The target is a bacterial RiboL-PSP-HEPN domain-containing protein.

Target sequence: MNNQDLIDEIDKWNAVFSSALTIDSSLYELAFFKIFIKFEKFLSDSFENYAIGNSSIHGYCPPRRLTFDDLEHLNKVIKKENRSFVNHFEVIKNISDCFFTNNPFDIIKTDPNYSNIINQMKVIRDYIAHESTAAKQKYIVNILNNRLFIEPHQHLLSIKRGTSLSYYTYYINSIKDISNFIINTPVSA

Starting minibinder: MSKEDEKKLKKLYKKMYRLTDLAEEEAKKGTEESKKTVKKYLREIQEVRDEIRKLGYEDYDFGF

Predicted structure:
């Protein structure tokens, strides 16, 4: 289990944006959307692999409180009764502590910086995906702080106050950092 | 959400993903013709987003 598919997607988009030709800035919304989906897939895969006793590519295998032989048995425990799918993001947030004695997902649960960044990214991704009135209102409140409306691609290109980074770069760096922590943490524990 | 709506959402998000792949590949070409093709894919993506919005579901894990 590794994060290479996620890193490869980020690198592909970096190549697109480093082109000398003028490109439609709406492409930043597509890049963010696709990268965030691959990040969600990475979280799902890492949770499932660790829960059934598999290791990361770096040999990390988190100690388990609960043991499962395979994905079928795991999914019987974590699948909500009225759904045909598992919401791994919800499982990680609400119950992952029940699965591991030293939870590799604490970085997205209890770290106030990364927890807030993930919430921001989800709000942006939801608005990009379907543009509902509710999603727009959450975006205006949580991302724009009720300031003058700008489109998500404009927000992503904006420089984060107190840094030299665009919000796009800030979010993408956070995704990389989180994914690297999950496949490597903890080394000394 | 109904199982039929779940299947429809899954298909719509897969289509959006495929269109995003096409736009990515085309944008790397960097020609004036490829810019027009990228804009075509962006319009198609917007149509898919509109269909997703009509279904009214905001919190769905794709599990790729």
């Amino acid at each position: 289990m590794n994060n290479q598919d996620l890193i490869d997607e980020i690198d592909k988009w970096n190549a697109v944006f480093s082109s000398a030709l003028t490109i439609d800035s709406s492409l930043y919304e597509l890049a963010f959307f696709k990268i965030f989906i691959k990040f969600e897939k990475f979280l799902s895969d890492s949770f499932e692999n660790y829960a059934i006793g598999n290791s990361s590519i770096h040999g990390y295998c988190p100690p388990r409180r609960l043991t499962f032989d395979d994905l079928e048995h795991l999914n019987k425990v974590i699948k909500k009764e009225n759904r045909s799918f598992v919401n791994h993001f919800e499982v990680i947030k609400n119950i992952s502590d029940c699965f591991f004695t030293n939870n590799p997902f604490d970085i997205i649960k209890t770290d106030p910086n990364y927890s807030n960044i993930i919430n921001q990214m989800k709000v942006i991704r939801d608005y990009i995906a379907h543009e509902s009135t509710a999603a727009k209102q959450k975006y205006i409140v949580n991302i724009l702080n009720n300031r003058l409306f700008i489109e998500p691609h404009q927000h992503l290109l904006s420089i984060k106050r107190g840094t030299s980074l665009s919000y796009y770069t800030y979010y993408i760096n956070s995704i990389k950092d989180i994914s690297n922590f999950i496949i490597n943490t903890p080394v000394s524990a | 959400m109904s199982k039929e709506d779940e299947k429809k959402l899954k298909k719509l998000y897969k289509k959006m993903y495929r269109l995003t792949d096409l736009a990515e590949e085309e944008a790397k070409k960097g020609t004036e013709e490829s810019k027009k093709t990228v804009k075509k894919y962006l319009r198609e993506i917007q149509e898919v987003r509109d269909e997703i919005r009509k279904l009214g579901y905001e919190d769905y894990d794709f599990g790729f």

Every structure and every change in binding described here is a computational prediction, unconfirmed by measurement.

The starting design serves as the template for the first candidate, which swaps Y to R at position 13, M to W at position 16 and G to A at position 30. Modeling suggests that the binder loses affinity. In the template's first helix, Y13 rests against target A129 and M16 against target F33, while loop residue G30 grazes target L21. The candidate cannot be placed reliably on the target. The added charge or bulk may fit poorly, but no single swap can be blamed. The template, always the best design so far, stays unchanged.

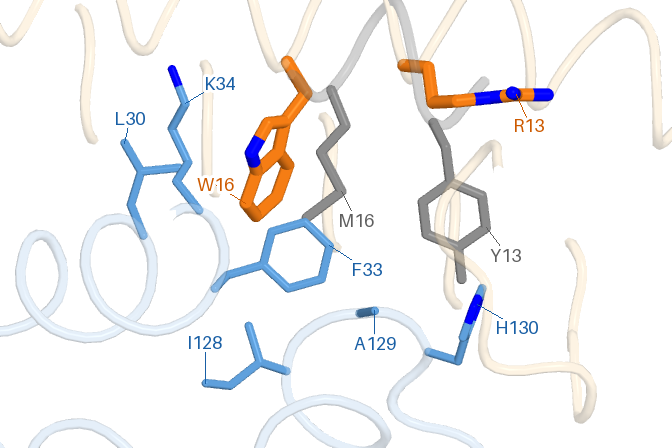
M to W at position 16 and Y to R at position 13, old side chains gray and new orange, with target residues including F33 and A129 in blue. The close-ups each come from a single predicted structure, whose polar contacts are dashed; the text follows the consensus of the predictions, so the two can differ.

Once Y to H at position 60 is made, the binder is expected to grip more loosely than the template does. Binder Y60, in the tail after the second helix, lies against target F85. With histidine, no dependable binding mode emerges, perhaps because its smaller, more polar ring is a poorer partner for phenylalanine.

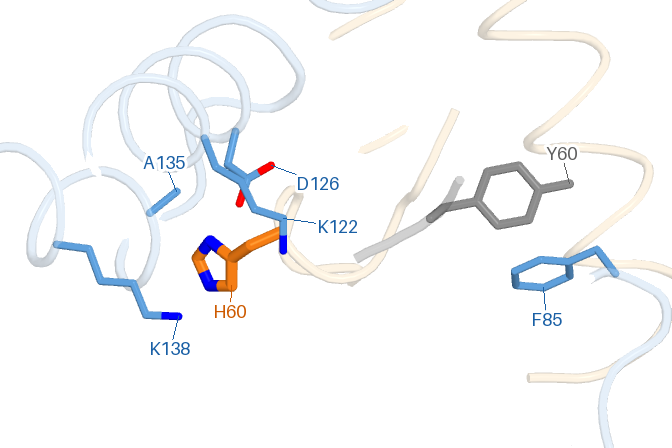
Y to H at position 60, laid onto the template's pose, with target F85 and D126.

With K to V at position 28, the complex is predicted to be tighter. On the first helix, K28 meets target V16; valine keeps that contact and adds target K12. A compact, uncharged group plausibly suits a site flanked by valine and lysine. Elsewhere, binder Y17 trades target K34 for F33. This candidate becomes the template.

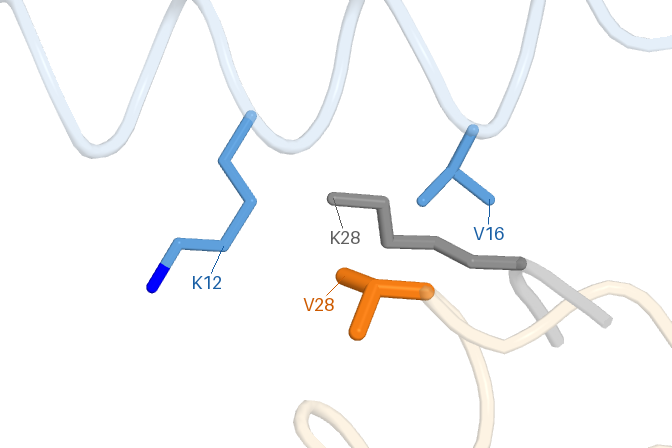
K to V at position 28, with target K12 and V16.

With V to R at position 28 and R to M at position 49, computed binding trails the template's by far. Binder R49, on the second helix, donates a hydrogen bond to the backbone of target I128 and forms a salt bridge with target E131. Methionine can do neither, and R28 would return positive charge near target K12. Either could explain why the candidate finds no convincing placement.

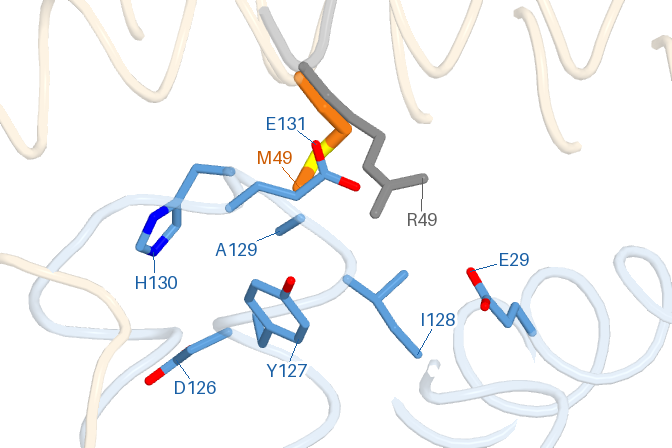
R to M at position 49, laid onto the template's pose, with target I128 and E131.

If Y to F at position 13 and R to K at position 49 are made, binding is predicted to be better. K49 preserves both polar links to target I128 and E131, while F13, like the tyrosine, only brushes target A129. Binder D61 gains a hydrogen bond to target N87 and escapes the like charge of target E40. Contacts at the swapped positions do not explain the gain. Both swaps are carried forward.

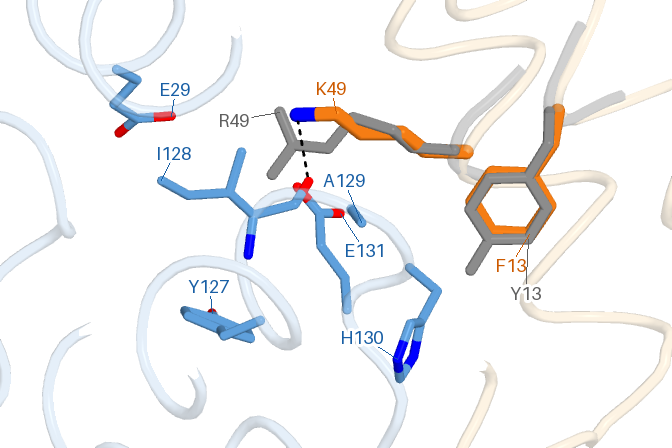
R to K at position 49 and Y to F at position 13, with target I128, A129 and E131.

The candidate with V to P at position 28 and D to Y at position 61 is expected to bind about as well as the template. Proline touches target V16 instead of K12. In the tail, tyrosine gives up a salt bridge to target R83 and the hydrogen bond to N87, but removes a like charge near target E90, while binder F64 gains contact with target I37. Losses and gains may cancel. Neither swap is kept.

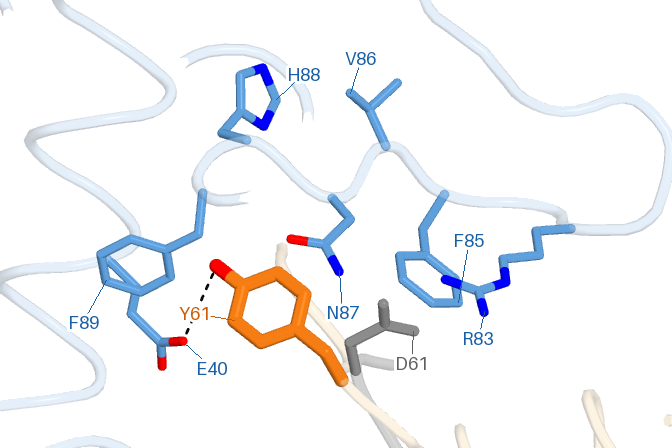
D to Y at position 61, with target R83, F85 and N87.

Upon F to L at position 13, D to K at position 21 and K to M at position 49, modeling suggests a large loss of affinity. No reliable complex is obtained. Binder D21, on the first helix, pairs with target K34, which a lysine would probably repel. Methionine again lacks the chemistry to bond with target I128 and E131, though its share of the loss is unknown.

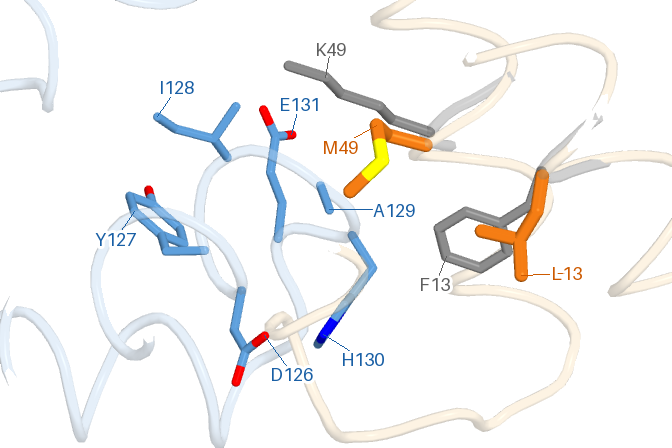
K to M at position 49 and F to L at position 13, laid onto the template's pose, with target I128, A129 and E131.

Once K to R at position 35 and R to K at position 53 are made, the binder is predicted to grip more tightly. Both lie on the second helix. R35 retains a hydrogen bond to the backbone of target T22, adds one to S19 and leans on L21, as arginine's broad head allows. K53 gives up a salt bridge to target E131 and contact with S132. Both swaps enter the template.

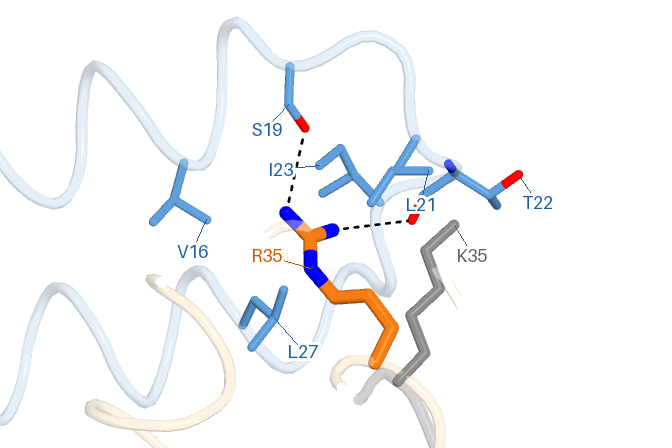
K to R at position 35, with target S19, L21 and T22.

With K to R at position 53, the modeled complex is about as tight as the template's. Either side chain now only skims target E131. Because this reversal makes little difference, R35 probably accounts for the preceding gain. The template keeps K53.

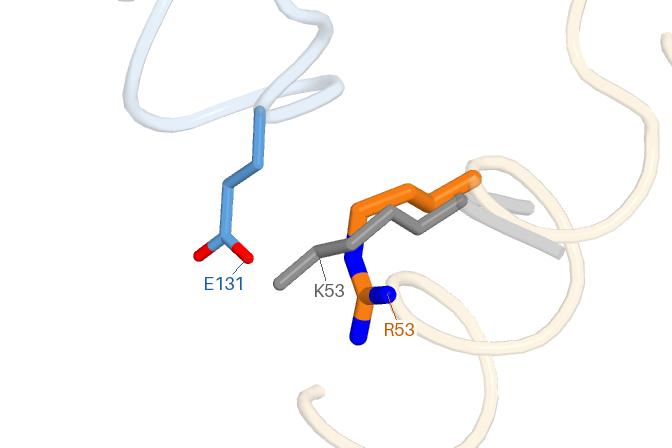
K to R at position 53, with target E131.

With F to W at position 13 and E to K at position 24, predicted binding falls behind the template's. On the first helix, E24 pairs with target K12 and hydrogen-bonds to target W13, despite sitting near target E9. Lysine pairs with E9 but faces the positive charges of target K12 and K34, so neither charge seems wholly suited here. The new tryptophan meets target F33 rather than H130, and the binder shifts, losing the hydrogen bond from its T20 to target K34.

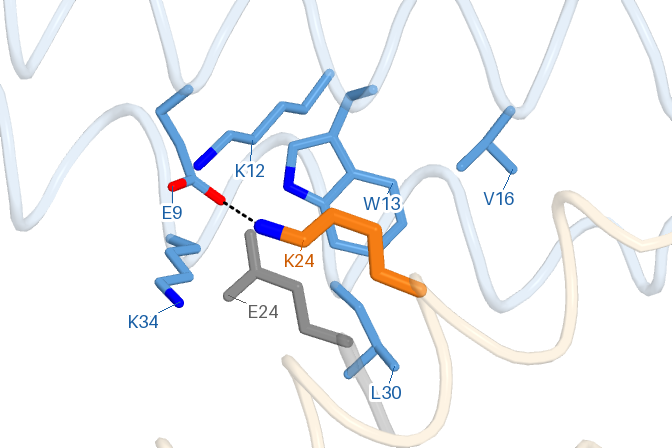
E to K at position 24, with target E9, K12, W13 and K34.

If F to H at position 64 is made, binding is expected to be comparable. The terminal phenylalanine has no lasting contact, and histidine only grazes target K41 and F85, suggesting that this position contributes little. F64 stays.

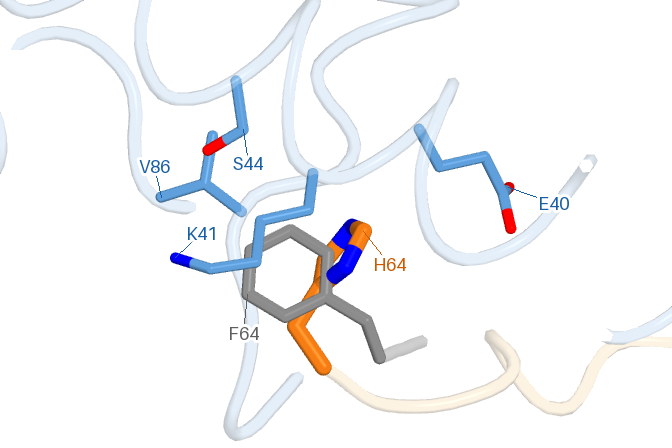
F to H at position 64, with target E40 and K41.

The candidate with T to I at position 20, E to A at position 24 and G to N at position 63 is predicted to bind more avidly. On the first helix, I20 loses threonine's hydrogen bond but adds target W13 to contacts with L30, F33 and K34, a largely nonpolar surface. A24 still touches target K12 and W13, shedding both its polar bonds and the like charge near E9. In the tail, where glycine had no steady partner, N63 hydrogen-bonds to the backbone of target I37 and rests on K41. The binder shifts, and its D21 gains a salt bridge to target K12 while nearing E9. Any of the swaps may contribute, and all are kept.

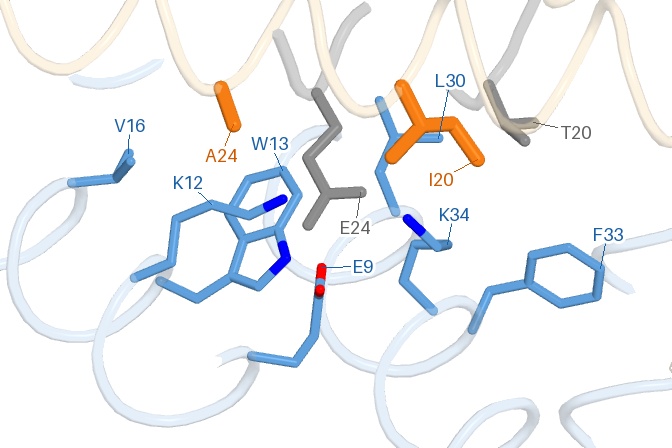
E to A at position 24 and T to I at position 20, with target K12, W13, L30, F33 and K34.

Upon Y to F at position 17 and I to K at position 20, modeling suggests that affinity drops sharply. Both template residues touch target F33, and the candidate has no trustworthy placement. A charge in the nonpolar site of I20, beside target K34, seems the likelier cause, although the lost hydroxyl at position 17 is not tested alone.

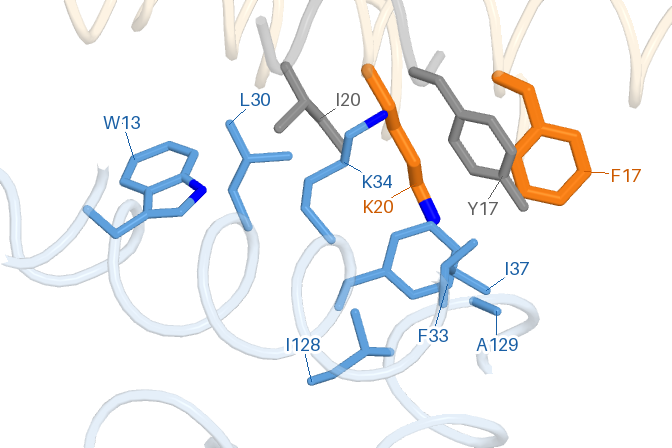
I to K at position 20 and Y to F at position 17, with target W13, L30, F33 and K34.

Once L to T at position 42 and K to L at position 49 are made, the binder is expected to grip far more loosely. On the second helix, L42 sits against target D24 and L30, whereas the shorter threonine scarcely reaches S26 and L30. L49 loses the bonds to target I128 and E131, and binder Y17 and I20 lose contact with target F33. Weaker packing and lost polar anchoring may both matter.

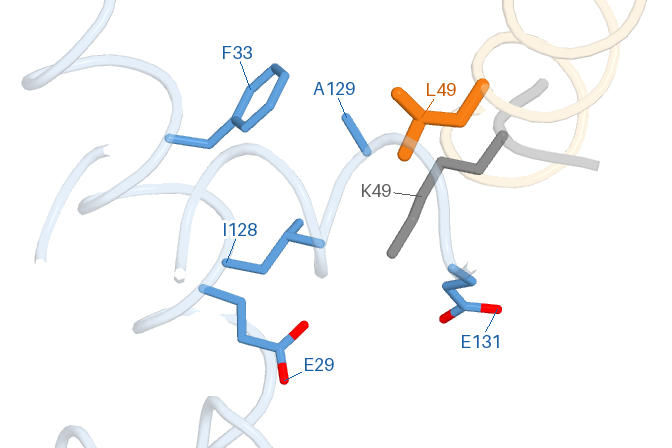
K to L at position 49, with target I128, A129 and E131.

With D to H at position 21, E to Q at position 58 and F to L at position 62, the complex is predicted to be far looser. H21 forfeits the salt bridges to target K12 and K34, and Q58, in the tail, loses the hydrogen bond to target S132. Binder F62 spans target F33, I37, R125 and A129, while the smaller leucine keeps only R125. The costs of these losses cannot be separated.

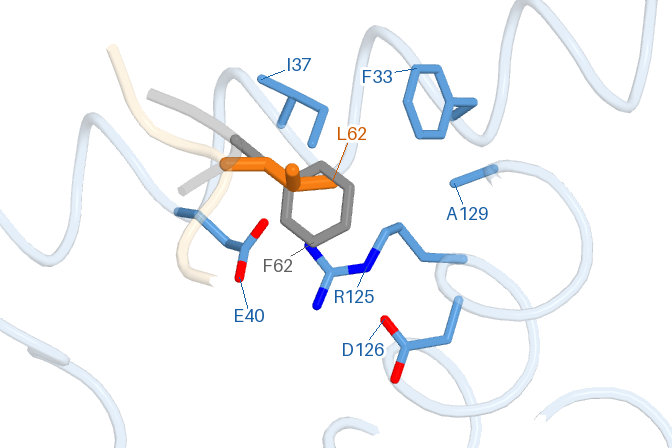
F to L at position 62, with target F33, I37, R125 and A129.

The best design is the standing template, which differs from the start by F13, I20, A24, V28, R35, K49, K53 and N63. It is predicted to bind far better than the starting design, through a confidently modeled interface.

Final minibinder: MSKEDEKKLKKLFKKMYRLIDLAAEEAVKGTEESRKTVKKYLREIQEVKDEIKKLGYEDYDFNF

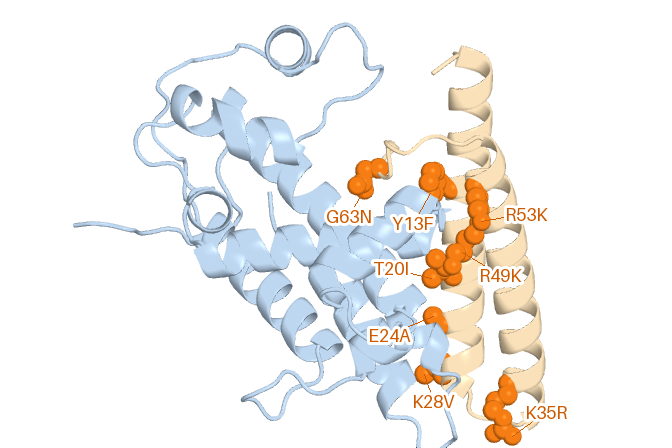
The whole final complex, target pale blue and binder pale orange, with side chains that differ from the start as orange spheres.

On the binder's first helix, the predictions favor nonpolar side chains: M16 and the ring of Y17 against target F33, isoleucine at position 20 among target W13, L30 and F33, and compact, uncharged residues at positions 24 and 28. An acid at position 21 complements target K12 and K34.

On the second helix, they favor arginine at position 35 for the target loop from S19 to T22, leucine at 42 against target L30, and a positive hydrogen-bond donor at 49 for target I128 and E131. In the tail, they favor tyrosine at 60, phenylalanine at 62, and hydrogen-bonding groups at 58 and 63. Positions 53 and 64 tolerate the alternatives tried.

The swaps to avoid appear to be positive charges at binder positions 20, 21, 24 and 28, nonpolar replacements at 49, and smaller side chains at 42, 60 and 62, although most of these are inferred from candidates carrying several swaps at once.